Substitutions in a minibinder against a bacterial glycoside hydrolase

Target, a bacterial glycoside hydrolase (possibly just one domain of it): MVKQENNKMKSRGKSVDKKREKAPEKTVEFTYTAPDAKKVFLAGEFNSWDTRSVPMKKDKKGVWKIKIKLTPGRYEYKFFADDVWVESLPGAEFSYNPFGSQNFIHWVK

Starting binder: GLEEYVELIEALAEERVAELKEKARREGFADDEENNKIVENYFEQAVGGAAFVYRRNPKMSEEERLRRFRAGLDAAEEMALRKLEERRRAAQ

Predicted starting complex, target first:
Amino acid sequence: MVKQENNKMKSRGKSVDKKREKAPEKTVEFTYTAPDAKKVFLAGEFNSWDTRSVPMKKDKKGVWKIKIKLTPGRYEYKFFADDVWVESLPGAEFSYNPFGSQNFIHWVK
Amino acid sequence: GLEEYVELIEALAEERVAELKEKARREGFADDEENNKIVENYFEQAVGGAAFVYRRNPKMSEEERLRRFRAGLDAAEEMALRKLEERRRAAQ
Repeated sequence: MVKQENNKMKSRGKSVDKKREKAPEKTVEFTYTAPDAKKVFLAGEFNSWDTRSVPMKKDKKGVWKIKIKLTPGRYEYKFFADDVWVESLPGAEFSYNPFGSQNFIHWVK
Repeated sequence: GLEEYVELIEALAEERVAELKEKARREGFADDEENNKIVENYFEQAVGGAAFVYRRNPKMSEEERLRRFRAGLDAAEEMALRKLEERRRAAQ
């Protein structure tokens, strides 16, 4: 099935002309389990740490999710839940930031 | 306690944010909503970090907390300006 190829050829003003040669973007999913949270945002290097521009959506199991497109590389991020930075993600890789806390690390291969 | 400390560091950060926005304007960075948000975002991280340090280190003296926080403000300023410069170069 060549739907992607035909989709590009049929775009009459939609902007999907991103055949950049360097490193194509990949769809990356971030998740955070917080059934009792009322709002969760993803913040990180990719959105200049904006706590409002990337809202996540909670599923029926209490898992917040968002898909964004990122090129391959190393990205530091944190979740902002109910107006407070999330400081613990068990098992996640992290680095110390200059503010005395931790940023979590996501690798896009 | 923590609430009084947070009020103090928020006030200090707000003063530094205002100063940095003025400095950025004098240095020719666009005075737009996105640049202002970038500055605010890095300083919000500095405040959040200082509050976290307070909770994790209950015996740290106020003098030491403030010294670390001011270093965090300096880092926030540096990171914000670096990001503003990246945006300016990308717009050229």

The structures and changes in binding described here are all computed predictions, and none has been measured.

1. After Y42W+A75K, does predicted binding to the target go down? Yes, it goes down sharply. In the starting binder, Y42 on helix 2 rests against the target's W49, and A75 on helix 3 against the target's P98. The larger W42 keeps W49 and also reaches the target's F99, while K75 stays on P98. The binder's F52 gains the target's G100, but the binder's M79 loses F99. The added bulk may crowd the area around F99, though neither substitution can be singled out. The starting sequence remains the working design.

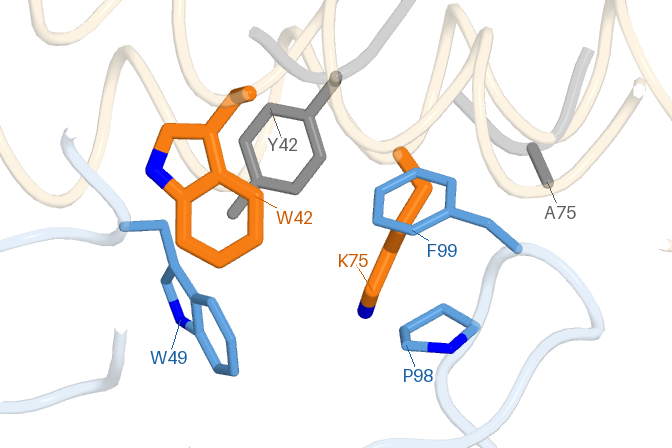
Y42W+A75K is shown with the old side chains in gray, the new ones in orange and the target's W49, P98 and F99 in blue. Throughout, dashed lines are the polar contacts of just the one model drawn; the text counts only contacts that most of the models share.

2. Is it true that V53S would boost the binder's predicted affinity? No, affinity is expected to fall. V53, on helix 2, lies against the target's G100, whereas serine makes no lasting contact with the target. Glycine has no side chain and leaves its backbone open to a neighbour. Valine's methyl groups probably cover that surface in a way the smaller, polar serine cannot. V53 stays.

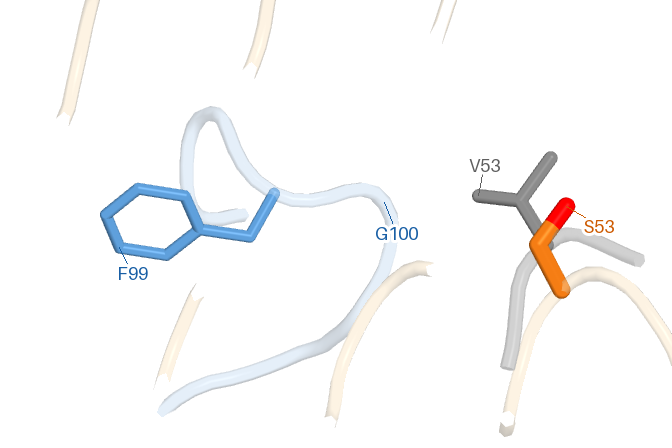
V53S is shown with the target's F99 and G100.

3. What does K83Y do to modelled affinity for the target? It lowers it a great deal. K83, on helix 3, only grazes the target's S48, and tyrosine settles against that residue. Meanwhile the binder's N41 loses its hydrogen bond to the S48 backbone. The binder's I38 now meets the target's D50, and the binder's K37 presses against the target's R52, bringing positive charges together. The ring seems to gain its contact at the expense of a more useful polar arrangement, and it is not kept.

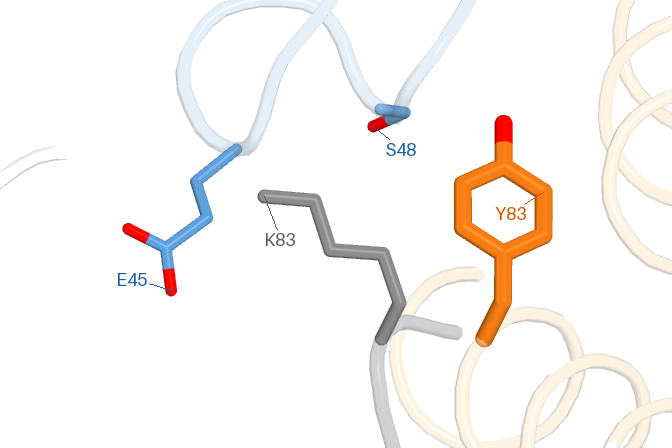
K83Y is shown with the target's E45 and S48.

4. Does F52L weaken or strengthen predicted binding? It weakens it. F52, on helix 2, sits against the target's E87 and S101, and leucine touches the same residues, so the contacts alone do not explain the loss. One possibility is that a flat ring fits this polar surface better than a branched aliphatic side chain. The working design keeps F52.

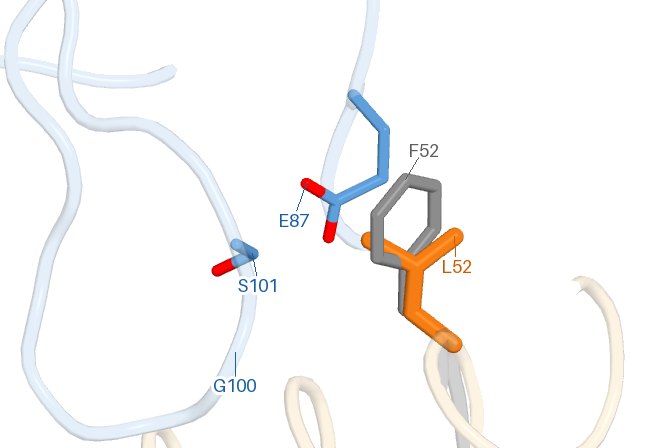
F52L is shown with the target's E87, G100 and S101, with the old binder laid onto the new pose.

5. How does K37R+F52D affect the binder's recognition of the target? Recognition is predicted to suffer. K37, on helix 2, skims the target's D50 and R52, and the arginine replacing it lies near the like charge of R52. D52 still touches the target's E87 and S101, but it sets a negative charge beside that of E87. The binder's R56 gains a hydrogen bond to the backbone of the target's G100, evidently without making up the difference. Either charge pairing could be costly, as could losing the ring, and this design cannot separate them. The pair is set aside.

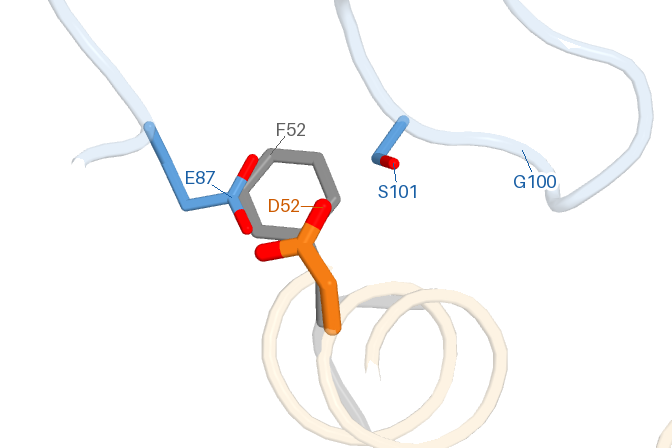
F52D is shown with the target's E87, G100 and S101.

6. Does Q45Y make the modelled complex less stable? No, stability is about the same. Q45, on helix 2, nestles among the target's aromatic W49, W85 and F99. Tyrosine keeps these partners, reaches the target's K78 and forms hydrogen bonds to the target's N97 and N103. The site evidently has room for a ring, but the extra contacts bring no clear gain, perhaps because the new hydrogen bonds merely replace bonds to water. Q45 stays in the working design.

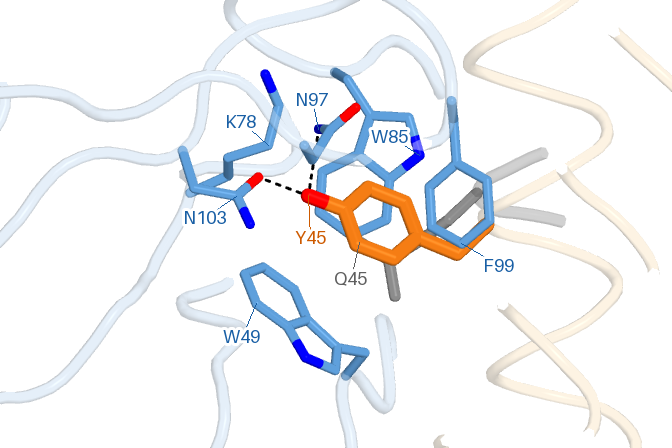
Q45Y is shown with the target's W49, K78, W85, N97, F99 and N103.

7. After K37R alone, does predicted binding go down? No, it goes up instead. Where lysine only brushed the target's D50 and R52, arginine lies against both and forms a salt bridge with D50. Its broad guanidinium group is well suited to pairing with a carboxylate, and this appears to outweigh the nearby positive charge of R52. The result also points to F52D as the likely liability in design 5, where this salt bridge did not form. K37R enters the working design.

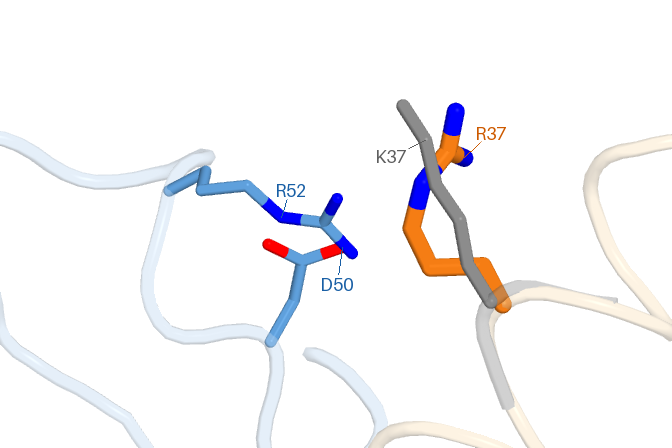
K37R is shown with the target's D50 and R52.

8. Is it true that F52H would raise the computed affinity? No, it stays about level. Histidine rests against the target's E87 and S101, just as phenylalanine does. Since leucine fares worse here, and aspartate probably does too, the inference is that this position values a flat aromatic ring more than hydrophobicity as such. With no gain from the swap, F52 is retained.

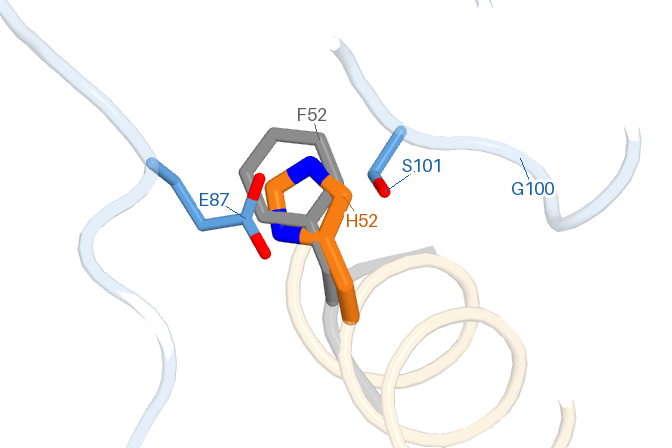
F52H is shown with the target's E87, G100 and S101.

9. What does Q45N do to predicted affinity? It lowers it severely. Glutamine contacts the target's W49, W85 and F99, but with asparagine the binder cannot be placed on the target with any confidence, so there are no reliable new contacts to compare. Asparagine carries the same amide on a chain one carbon shorter, and it may lack the reach to fill the space between the target's rings. The substitution is dropped.

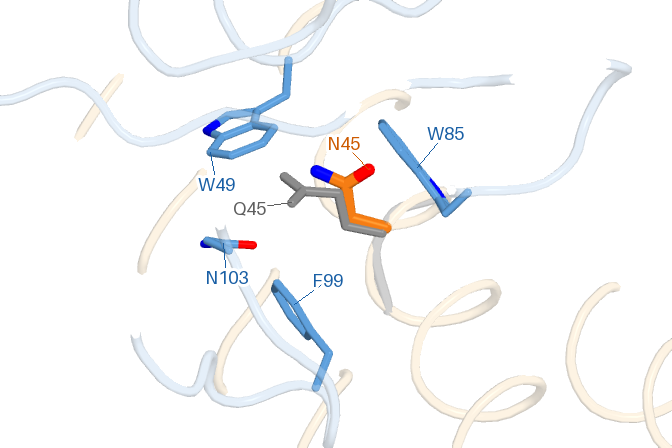
Q45N is shown with the target's W49, W85, F99 and N103, with the variant laid onto the earlier design's pose.

10. Does R37D weaken or strengthen binding in the model? It weakens it greatly. R37 lies against the target's D50 and R52, pairing with the first and sharing the charge of the second. Aspartate reverses this, forming a salt bridge with R52 while sitting near the like charge of D50. The two bridges are apparently not interchangeable. D50 may be the more valuable partner, and the short aspartate also gives up arginine's close fit against both residues. R37 stays.

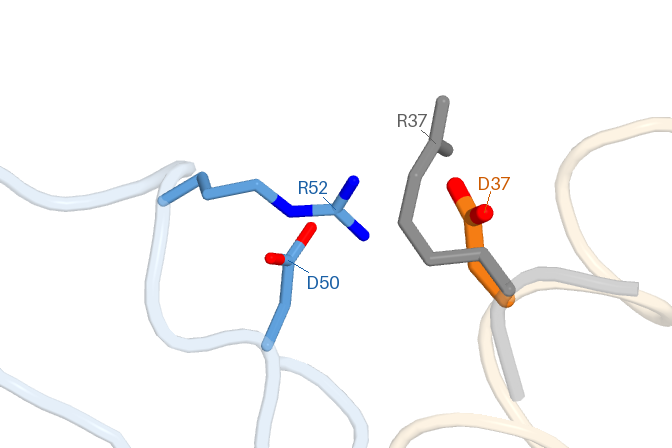
R37D is shown with the target's D50 and R52.

11. How does R55K+A75Y affect recognition of the target? Predicted recognition suffers badly. Position 55, on helix 2, has no persistent target contact as either arginine or lysine. At position 75, alanine touches the target's P98, and tyrosine extends to the target's F99 as well. The binder shifts on the target, and its M79 loses F99, the same contact lost in design 1, which also enlarges A75. This suggests that helix 3 needs a small residue here, although neither design tests position 75 alone. Neither substitution is carried forward.

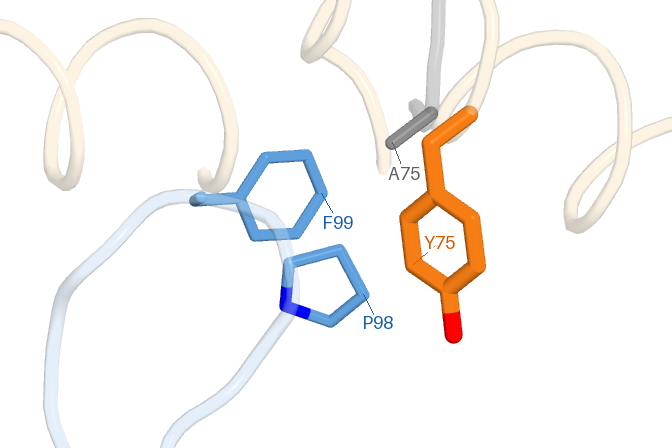
A75Y is shown with the target's P98 and F99.

12. Does E44V make the association less stable? No, it is predicted to become more stable. E44, on helix 2, makes only glancing contact with the target's T51 and W85, whereas valine sits firmly against W85. A compact nonpolar side chain probably suits the tryptophan ring better than a flexible, charged one that prefers water. E44V joins K37R in the working design.

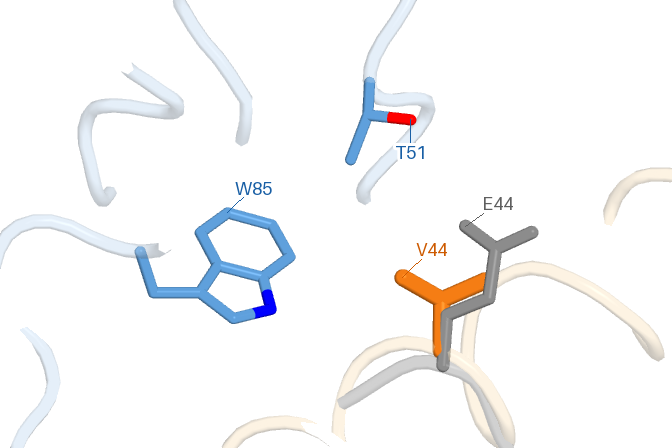
E44V is shown with the target's T51 and W85.

13. After Y5F+G72N, does predicted binding go down? No, it stays roughly level. Position 5, on helix 1, has no regular contact with the target before or after. G72, on helix 3, is only just in touch with the target's P98 and F99, while asparagine leans on F99 and forms a hydrogen bond to its backbone. The binder's M79 also picks up P98. These additions yield no net benefit, and the contacts do not show why. The working design is unchanged.

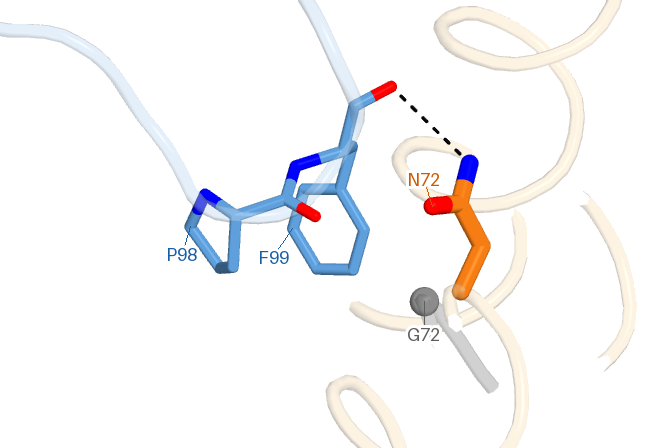
G72N is shown with the target's P98 and F99.

14. Is it true that A50Y would boost the expected affinity? No, it drops steeply. A50, on helix 2, has only marginal contact with the target's F99, and the same is true of tyrosine, so target contacts do not account for the drop. The large ring might disturb the way the binder's own helices fit together, but that is conjecture. A50 is kept.

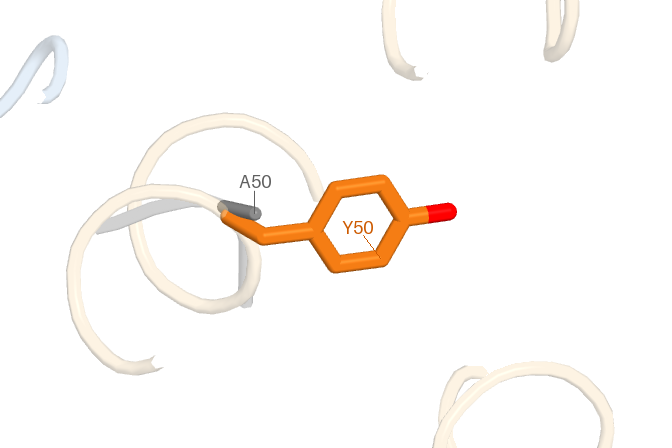
A50Y is shown with no target residue close enough to be drawn.

15. What does Q45I do to computed affinity? It lowers it by a wide margin. Isoleucine touches the target's W49, W85 and F99, as glutamine does, so the identity of the partners offers no explanation. Shape may matter, since isoleucine branches right beside the backbone, unlike glutamine or the tolerated tyrosine, and could sit awkwardly among the rings. Being hydrophobic is evidently not enough at this position, and Q45 stays.

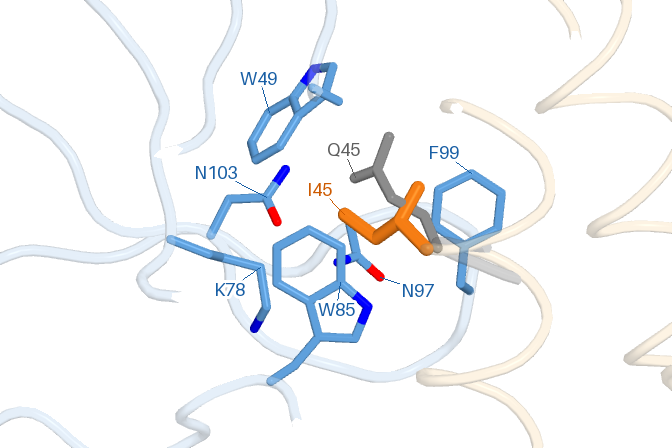
Q45I is shown with the target's W49, K78, W85, N97, F99 and N103.

16. Does Q45L+M79L weaken or strengthen predicted binding? It strengthens it. L45 keeps glutamine's contacts with the target's W49, W85 and F99, and L79, on helix 3, keeps methionine's contact with F99. The binder's I38 also comes to rest against the target's S48. Leucine branches farther from the backbone than isoleucine and is nonpolar where asparagine is polar, so it may fit the aromatic site better than either. At position 79 it offers a less flexible surface than methionine. Either substitution or both could be responsible, and both enter the working design.

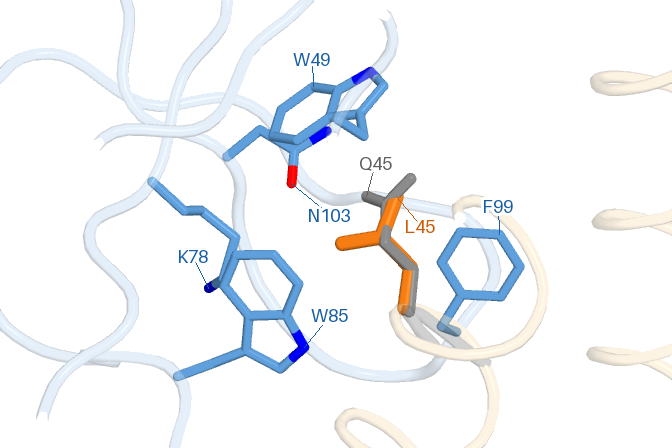
Q45L is shown with the target's W49, K78, W85, F99 and N103.

The best design overall carries K37R+E44V+Q45L+M79L. It is predicted to bind far better than the starting binder, and its interface is modelled with confidence.

Final binder: GLEEYVELIEALAEERVAELKEKARREGFADDEENNRIVENYFVLAVGGAAFVYRRNPKMSEEERLRRFRAGLDAAEELALRKLEERRRAAQ

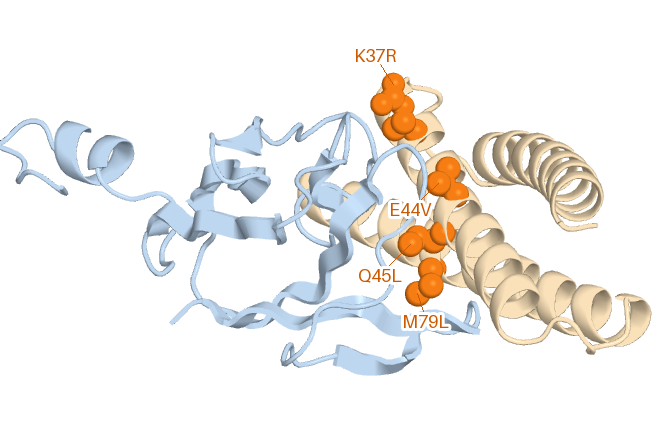
The whole final complex is shown with the target in pale blue, the binder in pale orange and the side chains that differ from the start as orange spheres.

The predictions favor a binder that covers the target's W49, W85 and F99 with closely fitting, mostly nonpolar side chains from helices 2 and 3. Binder position 45 touches all of these rings. Leucine there, tested only together with L79, gives the best result, while glutamine and tyrosine are also workable. The binder's Y42 lies on W49, its A46, A76 and L79 lie on F99, and its V44 lies on W85, to which it also makes a backbone hydrogen bond in the final model.

Around this core, the models favor arginine at binder position 37 for a salt bridge with the target's D50. They keep the binder's N41 hydrogen-bonded to the backbone of the target's S48, with the binder's I38 alongside. They also prefer an aromatic ring at position 52 against the target's E87 and S101, valine at 53 over the target's G100, and probably a small residue at 75 beside the target's P98.

The predictions argue against asparagine or isoleucine at binder position 45, aspartate at 37 and probably at 52, leucine at 52, serine at 53, and tyrosine at 50 or 83. Extra contacts alone are a poor guide on this target, since several designs that add bulk gain a contact, lose an existing one and are predicted to bind much more weakly.